A helical protein surface rich in charged side chains is an awkward thing to bind. Its polar groups are already well served by water, so a partner has to repay the cost of displacing that water while covering whatever nonpolar surface it can find. That is the problem posed here by a putative pterin-4-alpha-carbinolamine dehydratase from Paenibacillaceae, for which the candidate partner is a helical minibinder of 89 residues. Every structure and outcome below comes from computation, with nothing measured at the bench.

The target sequence is MAKVEKLPKAVVDEALSGLEGWAREDEQWLCCTYKLASFKDAIAFVQRVAVIAEEMDHHPSISIDYKKVILRLSTHDAGGLTELDLHAARRYNESAAYFLTG

The starting binder is MTRLERIEAIAARVQARFRRAADDDAVLDEVERAARRGLALVRDPRRARKLRRAIRDLRDPDLRPDGLLNVVGQLSELEFREELRVRAQ

Here is the predicted structure of the unmutated complex.
Amino acid sequence: MAKVEKLPKAVVDEALSGLEGWAREDEQWLCCTYKLASFKDAIAFVQRVAVIAEEMDHHPSISIDYKKVILRLSTHDAGGLTELDLHAARRYNESAAYFLTG
Amino acid sequence: MTRLERIEAIAARVQARFRRAADDDAVLDEVERAARRGLALVRDPRRARKLRRAIRDLRDPDLRPDGLLNVVGQLSELEFREELRVRAQ
């Protein structure tokens, strides 16, 4: 598999326009806060995050503040943000949207 | 159609339907058939095993919600991996 390389800032910025709730925290990190309906839902969402992270072998920083889940993504080995971070962010948004609608 | 285009079409078809599949047997059958077509395109045996398990879970009402999410997830990963492979060429 080809090595995933650090993306130019402009490429990340364009991708972020399609990633609701995700923003660049700095050159190396994307961040999103998800507000769930309950603490139980926040925990259930984190369980889905764990499944996705293991599928991708690419793991976010996960923080839980009651009903809020804060996810941060970076590709340390590339020294910044890569296609893995953007794909993961997309996967987490899809999971959160479907998990919450019901 | 290219391999990537076939994968994209399969993933899109499932994505559009999987919520309704939880409560509609005809839609569930559509999702299962599309997922089986996706399974035939998986190159990695470990991913194939995971997708096959997710498809099997669709048949059990207690496991179906997780099965649907896992089918969607495995197809999303199949699409992403193929995109990366094509770009690296």

Each design is made from, and compared with, the best so far, which I call the baseline. Replacements are always in the binder. The first baseline is the starting sequence, which the calculation cannot place reliably on the target.

F18P, in helix 1, is predicted to be harmless, ranking about level with the start. Proline removes an aromatic ring and tends to disrupt a helix, but neither version has a dependable bound position, so there may be little interface to lose. The baseline keeps Phe18.

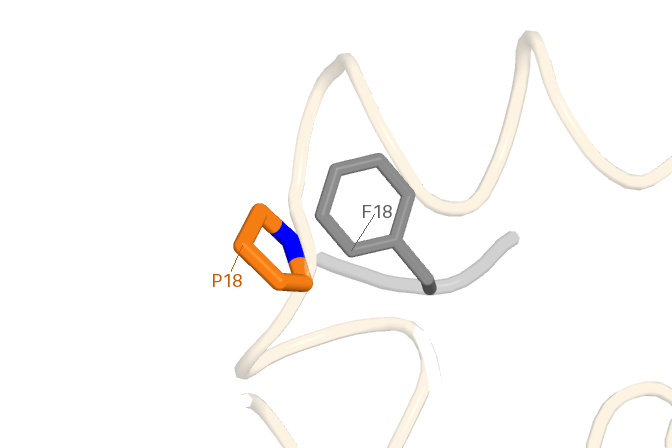
F18P, with the old binder laid onto the new pose, the old side chain gray and the new one orange; target residues, blue in close-ups, are too distant to be drawn here. Only one of the repeated predictions is pictured each time, with dashes for its possible hydrogen bonds; the text counts only contacts that most of the models share.

F80Q, in helix 4, is disfavored by the calculation. A polar amide takes the place of a hydrophobic ring, possibly removing surface that could be buried, though there are no trustworthy contacts to confirm this.

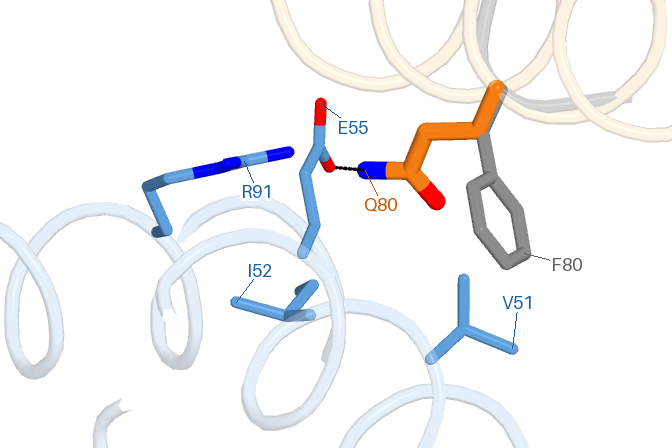
F80Q near target Val51, Ile52, Glu55 and Arg91, with the old binder laid onto the new pose.

F80H with L84K underperforms in silico. Both make helix 4 more polar, at positions one turn apart on the same face. The binder still has no settled placement, and the cost cannot be assigned to either replacement.

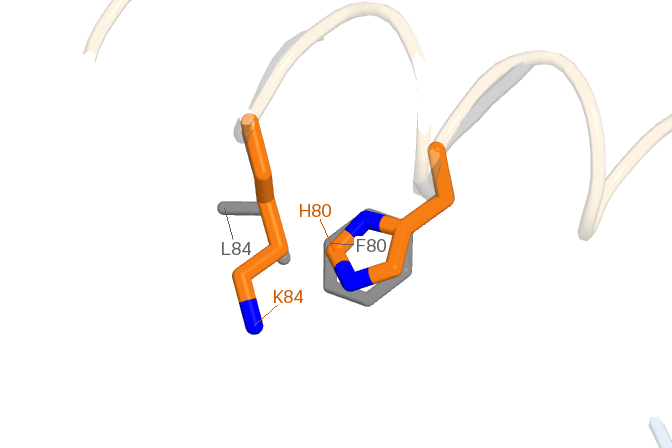
F80H and L84K, with the old binder laid onto the new pose and no target residue near enough to draw.

Q15N together with G73Y is predicted to be harmful. One shortens an amide side chain in helix 1, and the other puts a large ring where helix 4 had no side chain. With the docking uncertain before and after, contacts offer no explanation.

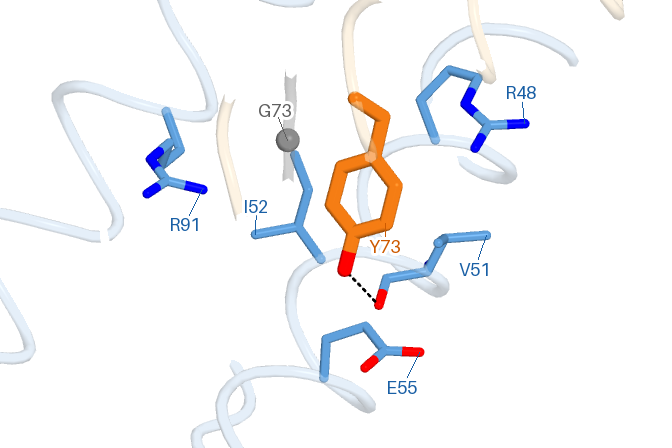
G73Y with target Arg48, Val51, Ile52, Glu55 and Arg91.

R19I with F80W is strongly favored by the calculation. The binder now takes up a defined position, with Ile19 in helix 1 against target Ala97 and Tyr98, and Trp80 in helix 4 against target Glu83, Leu84 and His87. An indole offers a broader surface than a phenyl ring, which plausibly suits the leucine and histidine there, while isoleucine gives the other patch a nonpolar partner. This comparison cannot divide the credit, and both replacements enter the baseline.

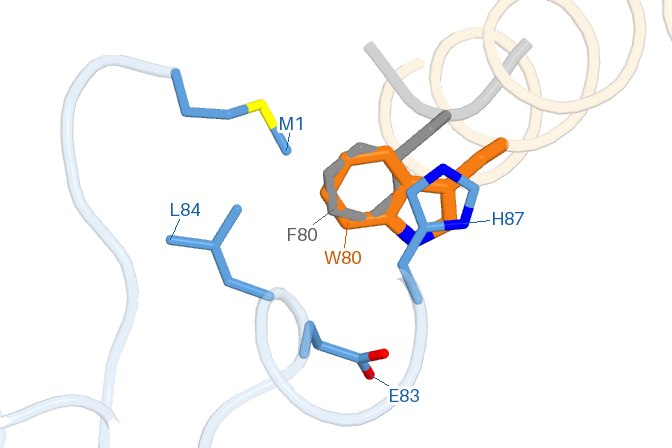
F80W with target Met1, Glu83, Leu84 and His87.

L69F, in helix 4, is predicted to be severely damaging. The binder's Leu69 nestles among target Arg48, Ser95 and Tyr98, and with phenylalanine the complex is no longer predicted with confidence. Both side chains are hydrophobic, so I suspect that the larger, stiffer ring is hard to accommodate as this particular baseline sits.

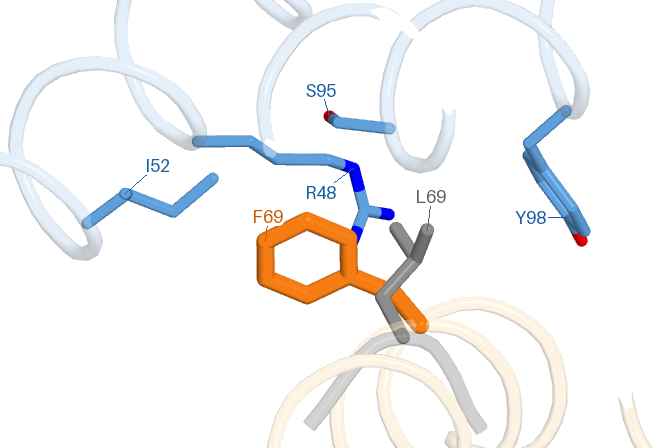
L69F with target Arg48, Ile52, Ser95 and Tyr98.

L69F combined with W80F underperforms by a wide margin in silico. Besides changing the leucine, it gives up the indole that lay against target Glu83, Leu84 and His87, and the placement becomes unreliable. Since L69F alone already does that, we learn little about the separate worth of the binder's Trp80.

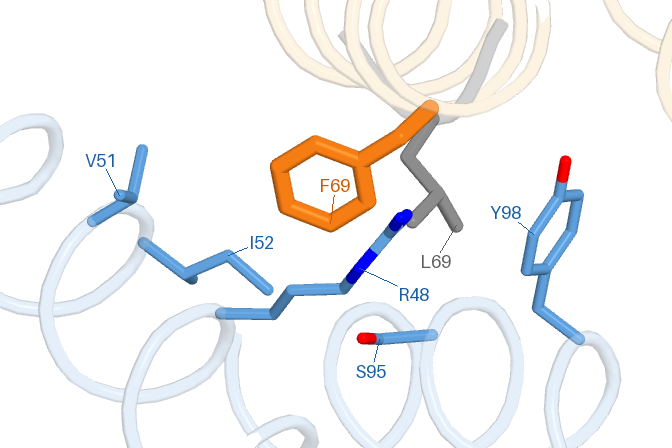
L69F with target Arg48, Val51, Ile52, Ser95 and Tyr98.

G73I plus E77Q, both in helix 4, is heavily disfavored by the calculation. In the baseline, Gly73 just grazes target Arg91 and Glu94, while Glu77 lies against target His87 and Arg91, hydrogen bonding to the histidine and forming a salt bridge with the arginine. Isoleucine may crowd a close approach between the proteins, and glutamine lacks the charge for the ion pair. Either could explain why the defined binding mode disappears.

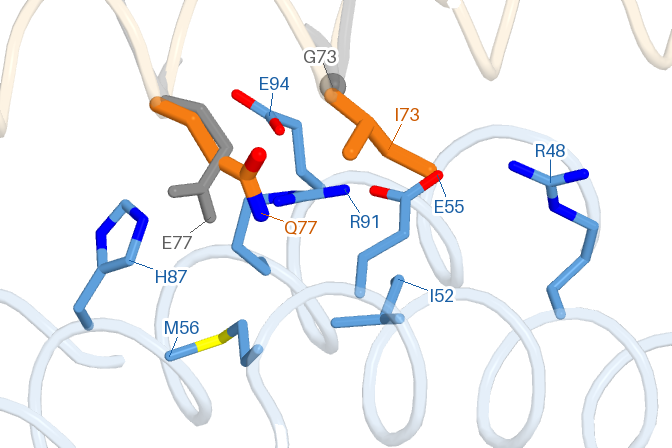
E77Q and G73I laid onto the earlier design's pose, with target Arg48, Ile52, Glu55, Met56, His87, Arg91 and Glu94.

D66I is predicted to be very harmful. Asp66, early in the binder's helix 4, forms a salt bridge with target Arg48, and with isoleucine no convincing complex emerges. As a single replacement, this is good evidence that the aspartate matters, probably because a hydrocarbon cannot compensate the arginine's charge.

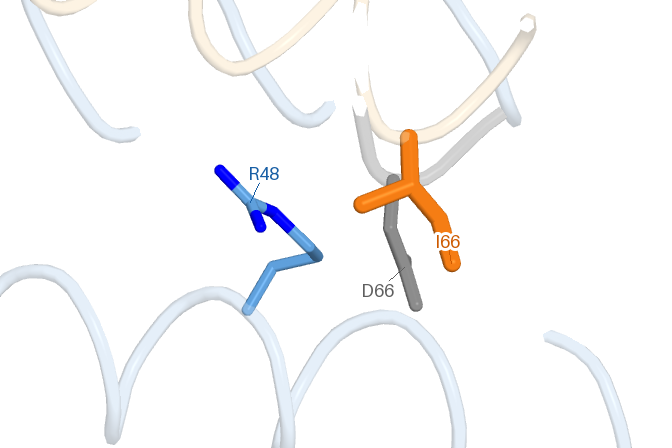
D66I beside target Arg48.

For Q15M with E77R, the prediction is serious damage. The binder's Gln15 had rested on target Glu94, and its Glu77 had engaged target His87 and Arg91; now the docking is unresolved. Reversing the charge at 77 would face one arginine with another, which makes it the natural suspect, although the methionine may contribute.

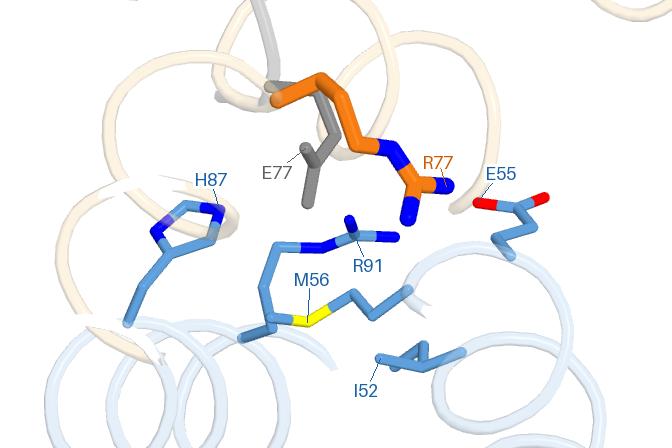
E77R laid onto the earlier design's pose, with target Ile52, Glu55, Met56, His87 and Arg91.

G73W with R87H greatly underperforms in silico. The largest side chain goes where the binder's glycine skimmed target Arg91 and Glu94, and the end of helix 4 loses the arginine that paired with target Glu83. Histidine is shorter and mostly neutral, so it is a poor substitute in a salt bridge. Crowding, lost charge or both may be why the binder no longer finds a clear seat.

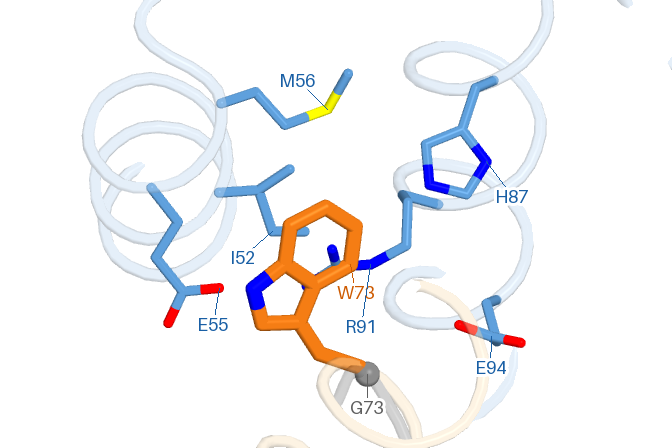
G73W laid onto the earlier design's pose, with target Ile52, Glu55, Met56, His87, Arg91 and Glu94.

Q74Y is sharply disfavored by the calculation. Gln74, in the binder's helix 4, hydrogen bonds to target Glu55, and the tyrosine design cannot be positioned with any certainty. Tyrosine can donate a hydrogen bond too, but its hydroxyl sits at the end of a rigid ring, presumably with the wrong reach for this carboxylate.

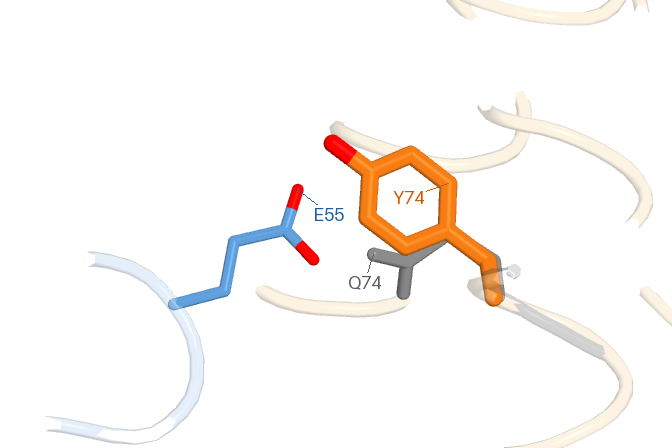
Q74Y laid onto the earlier design's pose, with target Glu55.

A22Q with L69Y is predicted to be highly damaging. Both positions border target Tyr98: the binder's Ala22 brushes it from helix 1, and Leu69 presses against it from helix 4. Larger, more polar side chains at both may overfill this region, but the design yields no dependable arrangement in which to check that.

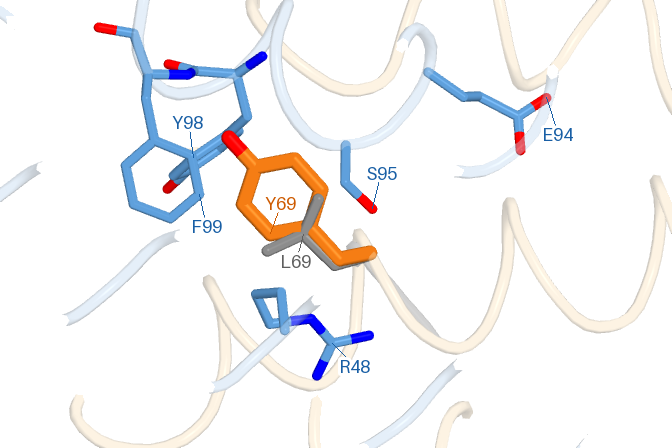
L69Y laid onto the earlier design's pose, with target Arg48, Glu94, Ser95, Tyr98 and Phe99.

K50N with D66Q falls far below the baseline in silico. Lys50, in the binder's helix 3, has only a glancing contact with target Glu55, whereas Asp66 supplies the salt bridge to target Arg48. The loss of a defined complex echoes D66I and suggests that polarity without charge is insufficient at 66, though K50N is not tested alone.

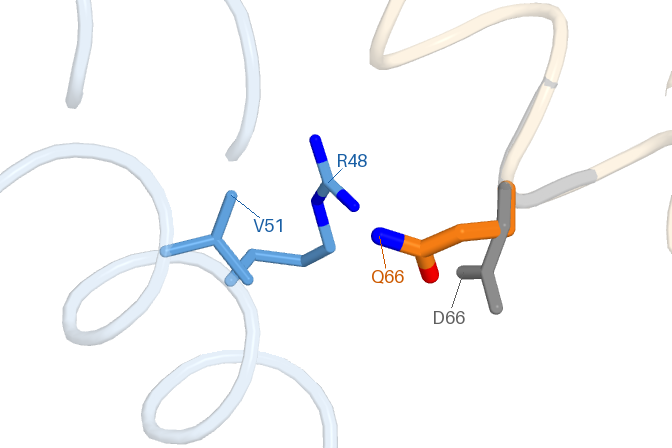
D66Q laid onto the earlier design's pose, with target Arg48 and Val51.

L69Q is predicted to be harmful, though the binder stays docked. Its Gln69 still meets target Arg48 and Tyr98 but loses Ser95. Elsewhere, binder Gln15 comes away from target Glu94, and binder Glu77 now lies near the like charge of target Glu55. A polar amide seems to fill this spot less well than leucine, with effects that spread along the interface.

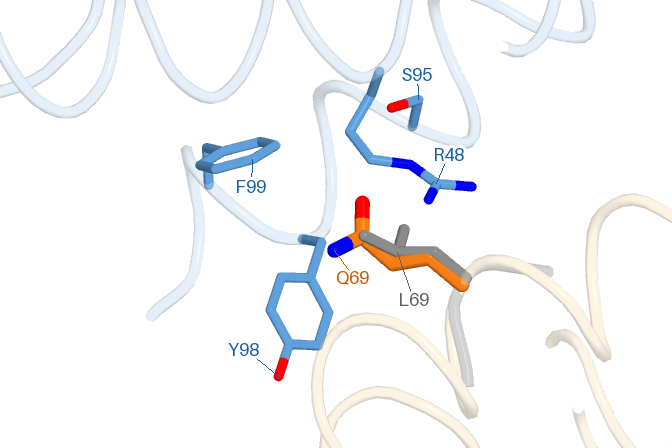
L69Q with target Arg48, Ser95, Tyr98 and Phe99.

I19R with E79R is predicted to be highly advantageous. Glu79, in the binder's helix 4, had no persistent partner, but Arg79 forms a salt bridge with target Glu94 and lies along target Arg90, despite their shared positive charge. Position 19 returns to its original arginine, trading isoleucine's packing for light contact with target Ala97, Tyr98, Leu100, Thr101 and Gly102. Binder Gln15 gains a hydrogen bond to the backbone of target Glu94 and binder Phe18 reaches target Ala97, although binder Glu77 comes near target Glu55.

The new salt bridge is an attractive explanation, but the replacements are not separated. At least in this setting, the calculation does not need Ile19 to dock the binder. Both arginines are carried into the baseline alongside Trp80.

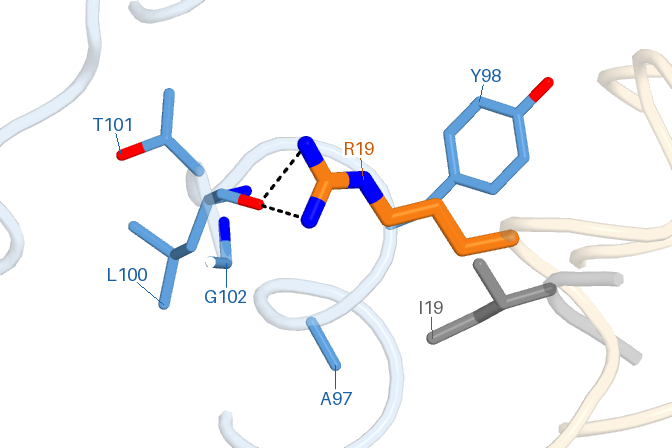
I19R with target Ala97, Tyr98, Leu100, Thr101 and Gly102.

L69F, made on this baseline, outperforms it in silico and is kept. Leucine here contacts target Arg48, Ser95, Tyr98 and Phe99, and phenylalanine retains the same partners. Some contacts go: binder Phe18 with target Ala97, binder Pro65 with target Tyr98, and a hydrogen bond between binder Asn70 and target Arg48. The contacts alone therefore do not explain the gain, though a ring could suit aromatic and arginine neighbors.

The identical replacement was strongly disfavored before I19R and E79R. Perhaps those changes anchor the binder, or shift it, enough for the ring to fit.

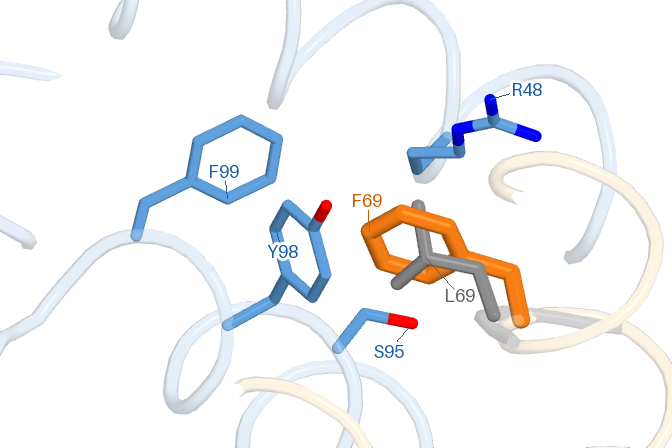
L69F with target Arg48, Ser95, Tyr98 and Phe99.

F18L with A40R is strongly disfavored by the calculation. The binder's Leu18 still touches target Tyr98, as Phe18 did, and position 40 in helix 2 has no lasting target contact in either form. Leucine may cover the tyrosine less well, or arginine may disturb the binder's own fold, but the contacts do not settle the matter.

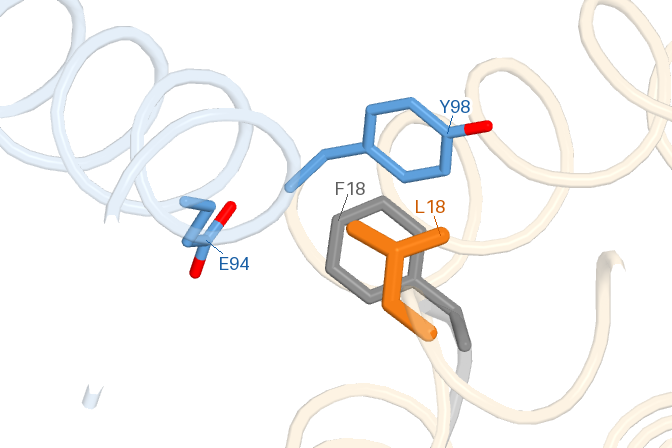
F18L with target Glu94 and Tyr98.

The best design overall thus differs from the start by L69F, E79R and F80W, with position 19 back at arginine. It far outperforms the start in silico, and its interface is predicted with confidence.

Its sequence is MTRLERIEAIAARVQARFRRAADDDAVLDEVERAARRGLALVRDPRRARKLRRAIRDLRDPDLRPDGLFNVVGQLSELRWREELRVRAQ

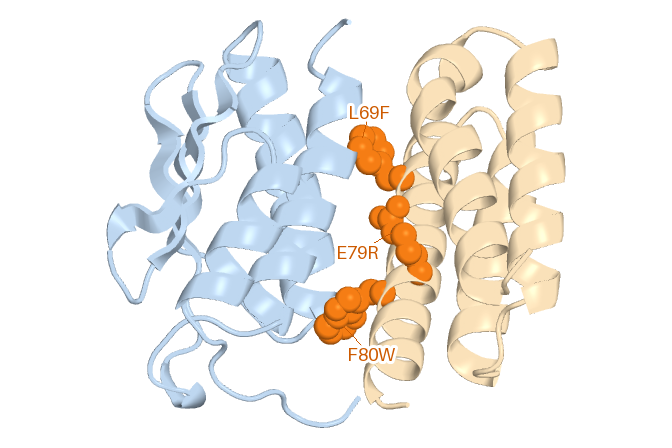
The whole final complex, with the target pale blue, the binder pale orange and the side chains that differ from the start as orange spheres.

What the predictions favor against this target is a helix carrying well-spaced aromatic anchors amid matched charges. On the binder's helix 4, Trp80 covers target Met1, Glu83, Leu84 and His87, with the binder's Leu84 beside it, while Phe69 sits among target Arg48, Ser95, Tyr98 and Phe99. Position 69 does best with a hydrophobic side chain, and phenylalanine beats leucine only in the background with Arg19 and Arg79. Helix 1 completes that patch, with Phe18, Arg19 and Ala22 against target Tyr98 and Gln15 bonding to the backbone of target Glu94.

Around these anchors, the favored binder offers acids to the target's arginines: Asp66 to Arg48, Glu77 to Arg91 and Glu83 to Arg90. It offers arginines to the target's acids: Arg47 to Glu55, Arg79 to Glu94 and Arg87 to Glu83. Its Gln74 and Ser76 add hydrogen bonds to target Glu55 and Glu94, respectively. Several of these pairings are seen in the model but never tested by replacement.

The clearest things to avoid, by these predictions, are a hydrocarbon in place of the binder's Asp66, tyrosine at 74 and a polar amide at 69. Paired replacements also caution, less decisively, against bulk at Gly73, removing the charge of Glu77 or Arg87, and giving up the ring of Phe18.